How can an antibody grip a surface crowded with charges of both signs? On sex-regulated protein janus-B (janB) from Drosophila pseudoobscura pseudoobscura, the site in question mixes lysines and an arginine with acidic residues, mostly across strands and loops. Water suits these groups well, so a binder must offer good partners to any that it covers.

Target sequence: MKILNCFSLIGQCAKPILRTYTSPAADLLKLPRVDIKEGKLRYLLLSVYIHGETKHARTVVRGWNTDSHDDIYYKNVRAMEKLGLCTKCLGGGKMDNDESARKIKIHGSCKTFGAANHHKTKEILLSSSKYKNFNITVKK

Starting antibody Fv: VH: EVQLVESGGGLVKPGGSLRLSCAASGFTFSDYSMSWVRQTPEKRLEWVAYISYGGSYTYFPDSVQGRFTISRDNAKNSLYLQMNSLRAEDTAVYYCARWEWNELEAFDYWGQGTTVTVSS VL: DIVMTQTPLSLSVTPGQPASISCKSSQSLLDTDGRTYLNWYLQKPGQSPQLLIYEVSNRFSGVPDRFSGSGSGTDFTLKISRVEAEDVGVYYCMQSEHYPWTFGGGTKVEIK

Backbone model:
């Protein structure tokens, strides 16, 4: 059981040892905006930021088949903590990603984190080079 | 009106091959994932194949994995099931079924079925 | 694989009387989205299966309100408040939460 305490724990994310200010900012800028699998997925919309620096927050989409929403969250939080970054979940849902059709269908919710703003997720997908020409449908 | 019409069933010997077809009409075929579901002589239903609406991914149960292949031609509104290395246990009525992804997560329309008999 | 167990295997009902069919899954069908993916189908004599109920309790389009579904987790029930002649057939539950998707063994409903 891991409480990822980026927003509530007094200890928050562990402070990076011997990192310069620009190293966390550079890592945040290199972070992929979209990392989703092909197929029927669970997905999360995540805000990633340098602890205490909301001006550098970046919203990212993460989708994985066969995992629970919670497993997607904890995997991503662990990866971001290794980079000295904090993560907040903005909600989740489901996605059907058929890349040969260049179609993505987005819907649903996550029990733990609630429904993501699926229209925001669509915007982020369309901003990526891989998905910019996809037909993306948002439903409840 | 949604219609799904299967064809290609017949009698085949164990180890043989058969290709089933399903003609779709009355809806935008390329917007729907599709499946094959079979009904044994004992009236049990078994899902046997799934294909995404663009065809980029498929799923199968272990009982047919490696022997069955599902494909689709969206330009012809057609779904296919290639069955190889057939066994007596594959004897069934084979249905083409439409998967509704958004609200239902269920098979909302089924064809009439085509009969496959695998026998010596 | 998730085993779906239906009881009874067959049911003889006097017209106008209620009927109740049980479906039990070997694992929970509750998704991490908070929904439960349990469906019911009816196969009338000489016909292909047709969808009756999705997500435990929601009637598909055109299904009369004498059909109702209930349950949670692993235990589910389909009820027919007043069985009519047109309700004769085999009823199947089906789960779409876990691959491979699996059906119950069926419950045959007859009029006596």
């Amino acid at each position: 059981m891991k409480i990822l305490n980026c927003f509530s724990l007094i200890g928050q994310c562990a402070k990076p040892i011997l990192r310069t200010y620009t190293s966390p900012a550079a890592d945040l800028l290199k972070l992929p905006r979209v990392d989703i699998k092909e197929g029927k997925l669970r997905y999360l919309l995540l805000s990633v930021y340098i602890h205490g620096e909301t001006k550098h927050a970046r919203t990212v989409v993460r989708g994985w088949n066969t995992d629970s929403h919670d497993d997607i969250y904890y995997k991503n939080v662990r990866a971001m903590e290794k980079l000295g970054l904090c993560t907040k979940c903005l909600g989740g849902g489901k996605m059907d990603n058929d890349e040969s059709a260049r179609k993505i269908k987005i819907h649903g919710s996550c029990k733990t984190f609630g429904a993501a703003n699926h229209h925001k997720t669509k915007e982020i997908l369309l901003s990526s080079s891989k998905y910019k020409n996809f037909n993306i449908t948002v439903k409840k | 009106e949604v219609q799904l019409v299967e064809s290609g069933g017949g009698l085949v010997k164990p180890g043989g091959s058969l290709r089933l077809s399903c003609a779709a009409s009355g809806f935008t075929f390329s917007d729907y994932s599709m499946s094959w579901v079979r009904q044994t002589p004992e009236k049990r239903l078994e899902w046997v194949a799934y294909i995404s609406y663009g065809g980029s991914y498929t799923y199968f149960p272990d009982s047919v994995q490696g022997r069955f292949t599902i494909s689709r031609d969206n330009a012809k509104n057609s779904l296919y099931l290639q069955m190889n290395s057939l066994r007596a246990e594959d004897t069934a009525v084979y249905y083409c079924a439409r998967w509704e992804w958004n609200e239902l997560e269920a098979f909302d329309y089924w064809g009439q079925g085509t009969t496959v008999t695998v026998s010596s | 694989d998730i085993v779906m167990t239906q009881t009874p295997l067959s049911l003889s009902v006097t017209p106008g009387q209620p009927a109740s069919i049980s479906c039990k899954s070997s694992q929970s069908l509750l998704d991490t989205d908070g929904r439960t993916y349990l469906n019911w189908y009816l196969q009338k004599p000489g016909q292909s299966p047709q969808l009756l109920i999705y997500e435990v309790s929601n009637r598909f389009s055109g299904v009369p309100d004498r059909f109702s579904g209930s349950g949670s987790g692993t235990d589910f029930t389909l009820k027919i408040s007043r069985v009519e002649a047109e309700d004769v057939g085999v009823y199947y539950c089906m789960q779409s939460e876990h691959y491979p998707w699996t059906f119950g063994g069926g419950t045959k409903v007859e009029i006596k």

All structures and binding outcomes here are computer predictions, not measurements. Antibody residues are marked HC (heavy chain) or LC (light chain), and numbering runs sequentially along each chain shown. Each design makes one replacement in the template, meaning the best design so far.

## Design 1: HC Y53K

In CDR-H2, HC Y53 rests against target D96, D98, A101, K103 and K105, with hydrogen bonds to D98 and the backbone of D96. How does HC Y53K rate as a change to binding?

Prediction: Very harmful, most likely. No reliable bound arrangement emerges. Lysine probably cannot replace the ring's broad packing, and it brings positive charge near two target lysines.

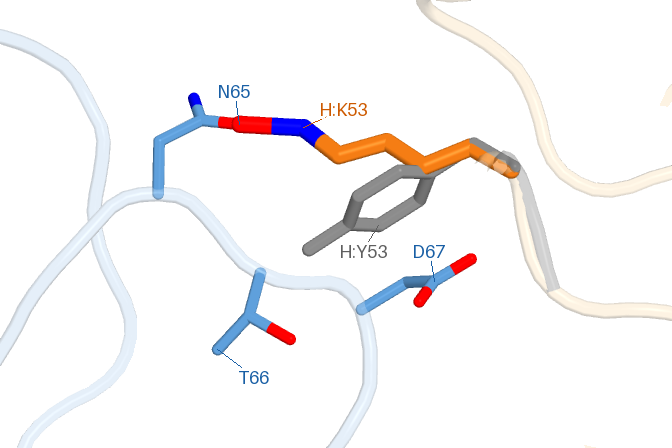
HC Y53K with target N65, T66 and D67, the old binder overlaid on the new pose (old side chain gray, new one orange, target residues blue). Only one of the repeated predictions is pictured each time, with dashes for its possible hydrogen bonds; only those that persist from model to model count as bonds in the text.

## Design 2: HC W99E

HC W99, in CDR-H3, only grazes target K40. Which direction does binding move with HC W99E?

Prediction: Downward, and the antibody cannot be placed with confidence. An acid might seem a natural partner for lysine, but the large ring may be supporting the CDR loop in a way glutamate cannot.

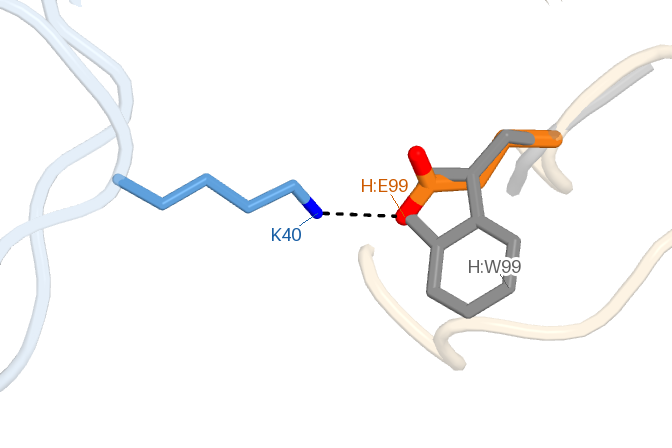
HC W99E with target K40.

## Design 3: HC W99H

Histidine now replaces the same tryptophan at the edge of target K40. What happens to affinity when HC W99H is introduced?

Prediction: Affinity is expected to fall sharply, with no dependable model of the complex. The faint original contact does not explain so large a drop. Perhaps a small, polar ring fills this space poorly.

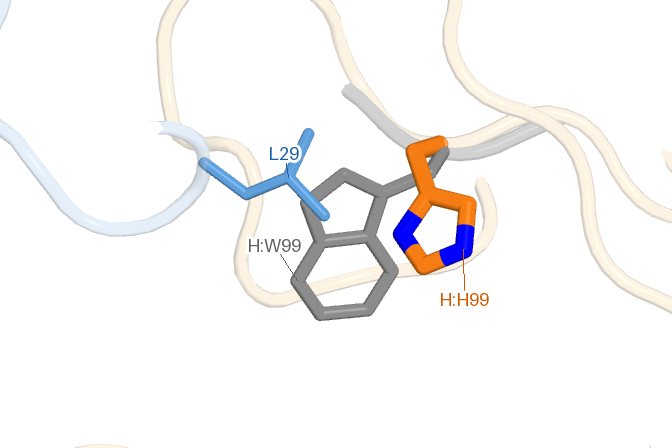
HC W99H with target L29, the old binder overlaid on the new pose.

## Design 4: HC W99Y

Tyrosine takes the place of HC W99, which brushes target K40. How does HC W99Y rate as a change to binding?

Prediction: Beneficial, most likely, and this design becomes the template. The tyrosine also meets target K40 only lightly. Elsewhere, HC S56, HC Y59 and LC T32 gain hydrogen bonds to the target backbone at S100, K40 and H69, respectively, while HC S52, Y53 and S56 give up some contact with target D98. Tyrosine may keep enough aromatic bulk to support the loop while letting the interface settle differently.

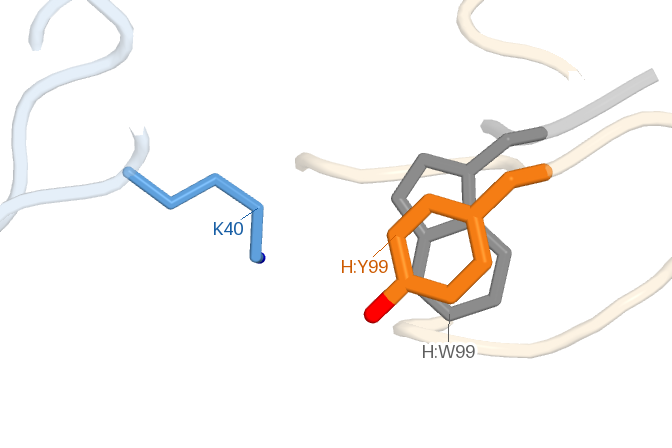
HC W99Y with target K40.

## Design 5: HC Y53K

In the new template, HC Y53 hydrogen-bonds to the backbone of target D96 and K103 and still lies against D96, D98, A101, K103 and K105. Which direction does binding move with HC Y53K in this setting?

Prediction: Steeply downward, again without a trustworthy pose. The same result in both backgrounds suggests that this patch needs the ring whether HC 99 is tryptophan or tyrosine.

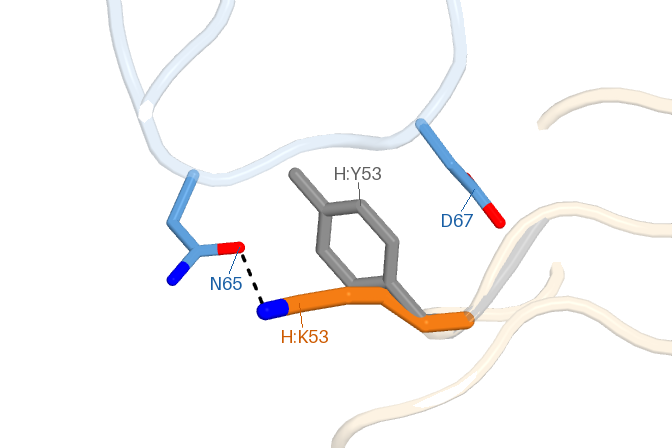
HC Y53K with target N65 and D67, the old binder overlaid on the new pose.

## Design 6: LC D31E

LC D31, in CDR-L1, forms salt bridges with target R42 and K94. What happens to affinity with LC D31E?

Prediction: Computed affinity falls a long way, and the binding geometry becomes uncertain. The charge is unchanged, so reach is the likely problem: an extra methylene could push the carboxylate out of the spot where it meets both partners.

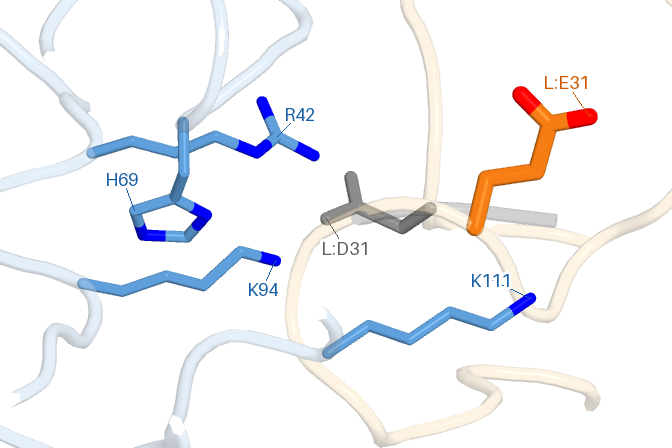
LC D31E with target R42, H69, K94 and K111.

## Design 7: LC T32N

Also in CDR-L1, LC T32 nestles against target S68 and H69. It hydrogen-bonds to both the side chain and backbone of H69, and its own backbone bonds to that of target K111. How does LC T32N rate?

Prediction: Very harmful, most likely. No convincing complex forms in the model. Asparagine is polar too, but its amide may be too bulky for a niche that suits a hydroxyl.

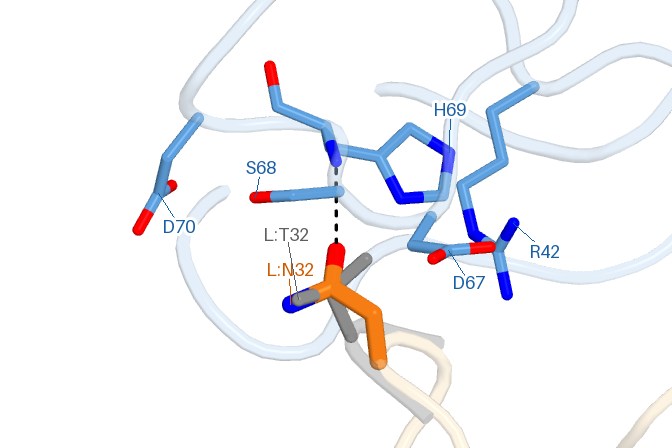
LC T32N with target R42, D67, S68, H69 and D70.

## Design 8: HC S56N

HC S56, in CDR-H2, sits against target D98 and S100 and hydrogen-bonds to E38 and S100. Which way does binding move with HC S56N?

Prediction: Far downward, leaving no contacts that can be read reliably. Serine makes its hydrogen bonds at close range, and a larger amide probably crowds the facing target loop.

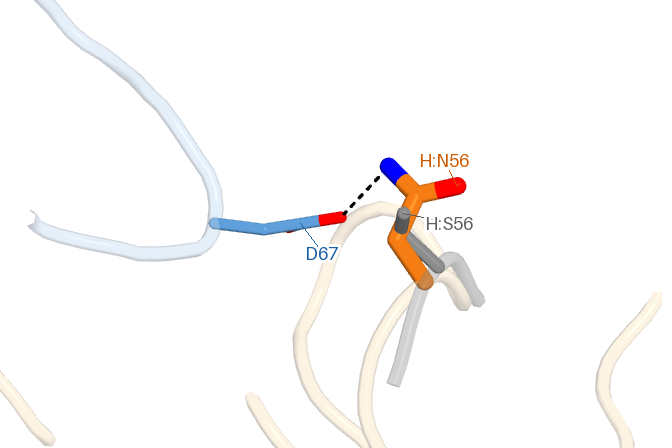
HC S56N with target D67, the old binder overlaid on the new pose.

## Design 9: HC Y57S

HC Y57, in CDR-H2, lies across target G39 and K40 and hydrogen-bonds to D96. What happens to affinity when HC Y57S is introduced?

Prediction: Modelled affinity drops heavily, and the antibody's placement is unresolved. Serine keeps a hydroxyl, but presumably lacks both the reach to target D96 and the flat surface for packing.

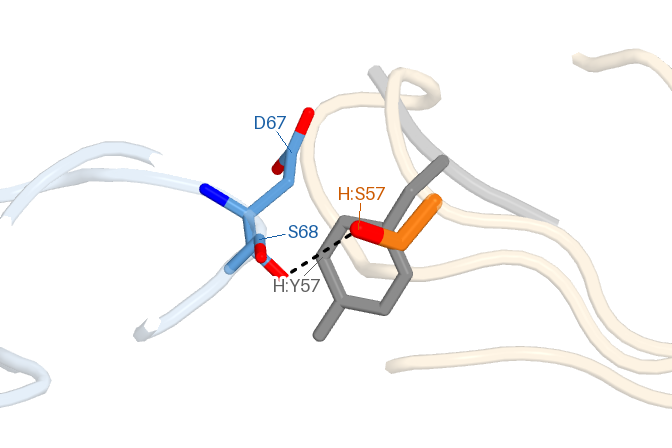
HC Y57S with target D67 and S68, the old binder overlaid on the new pose.

## Design 10: LC T32S

The template's LC T32 touches target S68 and H69, with hydrogen bonds to H69 and the K111 backbone. How does LC T32S rate as a change to binding?

Prediction: Beneficial, most likely, so it joins HC W99Y in the template. Serine keeps the same contacts, which therefore do not explain the gain. Shedding the methyl group may let the hydroxyl sit more comfortably in a tight space.

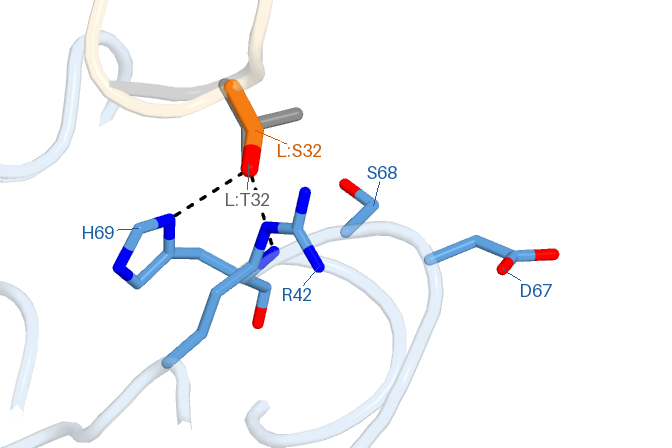
LC T32S with target R42, D67, S68 and H69.

## Design 11: HC Y59H

HC Y59, in CDR-H2, makes only glancing contact with target G39 and K40. Which direction does binding move with HC Y59H?

Prediction: Nowhere; it stays about flat, and the template keeps its tyrosine. Histidine has no lasting target contact. HC S56 also loses a hydrogen bond to target S100, and HC Y57 its packing against K40. The position seems peripheral enough to tolerate a different ring.

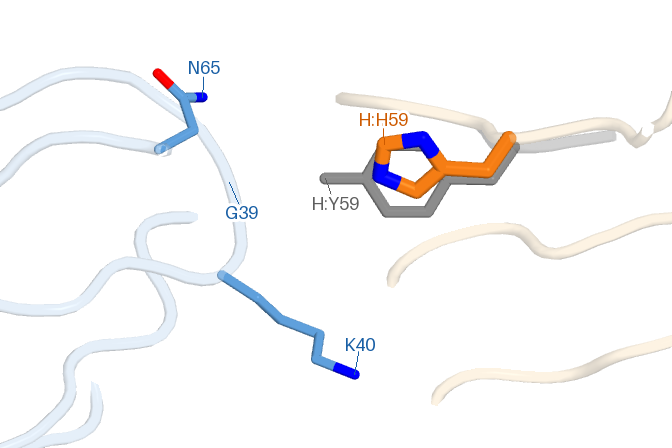
HC Y59H with target G39, K40 and N65.

## Design 12: LC S32H

LC S32 tucks against target S68 and H69 and hydrogen-bonds to H69 and the K111 backbone. What happens to affinity with LC S32H?

Prediction: Affinity is expected to fall greatly, and no credible pose is found. Together with the asparagine result, this suggests room for a small hydroxyl side chain and little else.

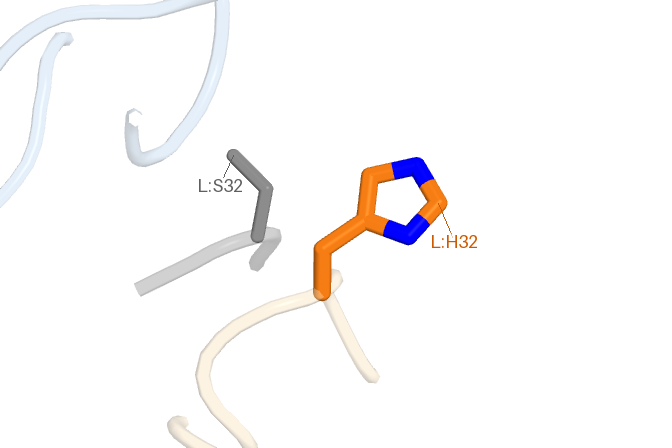
LC S32H, with the old binder overlaid on the new pose.

## Design 13: HC N102G

HC N102, in CDR-H3, leans on target K139. How does HC N102G rate as a change to binding?

Prediction: Beneficial, most likely, and the replacement enters the template. Glycine itself just skims target H107, but neighbouring HC W101 gains packing against target I106 and K139. Removing a side chain, or freeing the backbone, may let that tryptophan lie closer to the strands.

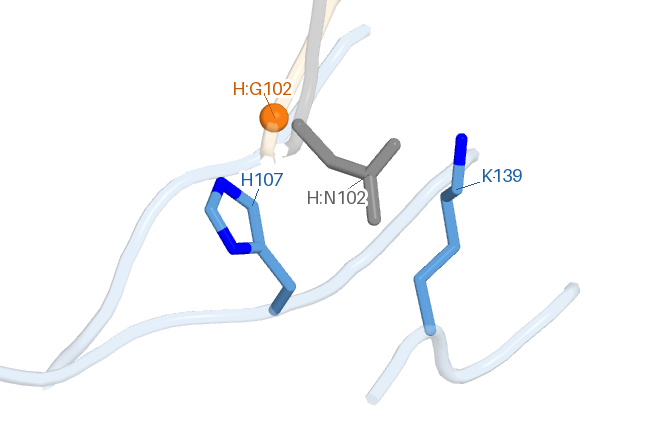
HC N102G with target H107 and K139.

## Design 14: HC S56Q

HC S56 now hydrogen-bonds to target E38 and S100 and, through its backbone, to D98, while fitting against D98 and S100. Which direction does binding move with HC S56Q?

Prediction: Sharply downward, with no reliable bound structure. As with asparagine, the amide side chain is probably too large to reproduce serine's compact network.

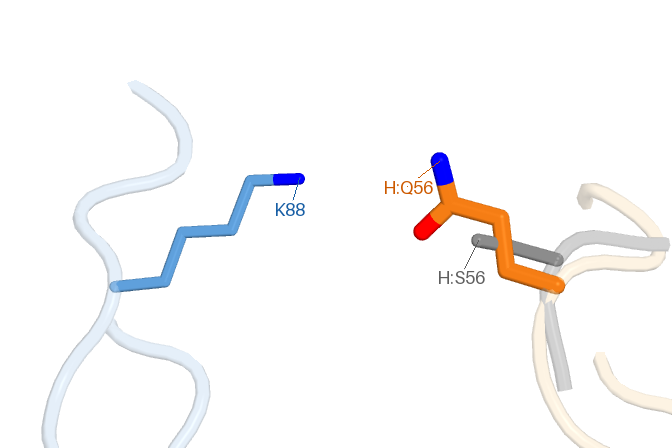
HC S56Q with target K88, the old binder overlaid on the new pose.

## The best design

Design 13 is the best overall, carrying HC W99Y, HC N102G and LC T32S. Its predicted binding is far better than that of the start, and its interface is modelled with confidence.

Final sequence: VH: EVQLVESGGGLVKPGGSLRLSCAASGFTFSDYSMSWVRQTPEKRLEWVAYISYGGSYTYFPDSVQGRFTISRDNAKNSLYLQMNSLRAEDTAVYYCARYEWGELEAFDYWGQGTTVTVSS VL: DIVMTQTPLSLSVTPGQPASISCKSSQSLLDSDGRTYLNWYLQKPGQSPQLLIYEVSNRFSGVPDRFSGSGSGTDFTLKISRVEAEDVGVYYCMQSEHYPWTFGGGTKVEIK

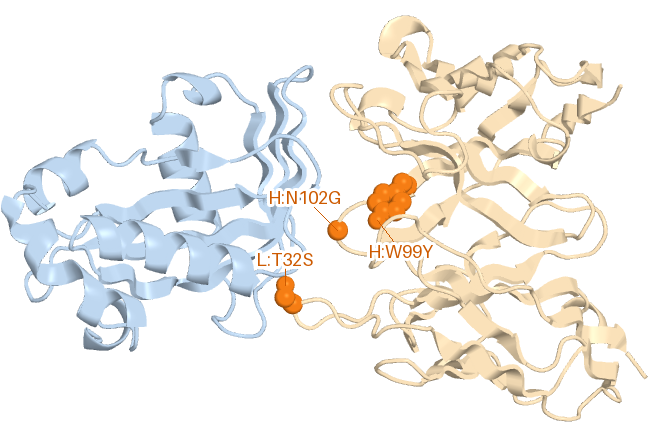
The whole final complex, with the target pale blue, the binder pale orange and the side chains that differ from the start as orange spheres.

## What janB wants from a binder

The predictions favor an interface in which acids meet the target's basic residues. LC D31 bridges target R42 and K94, where the shorter aspartate is strongly preferred to glutamate. Further salt bridges, not probed by replacement, join LC D33 to target K94, LC E97 to R42, HC D31 to K103, HC E100 to K139 and HC E105 to K40.

They also favor large aromatic residues. Tyrosines at HC 53 and 57 combine packing with hydrogen bonds around target D96. Tyrosine is the best residue tried at HC 99, and in the final model it hydrogen-bonds to target K40. HC W101 spreads over the target strands, including K94 to D96 and K105 to H107, with glycine preferred to asparagine beside it at HC 102.

At the close polar contacts, HC 56 and LC 32, the predictions favor serine, while HC 59 accepts tyrosine or histidine about equally. They argue against amides at HC 56, asparagine or histidine at LC 32, lysine at HC 53, serine at HC 57, and glutamate or histidine at HC 99. On this surface, suitable charge or polarity appears to help only when the side chain's size and reach also fit.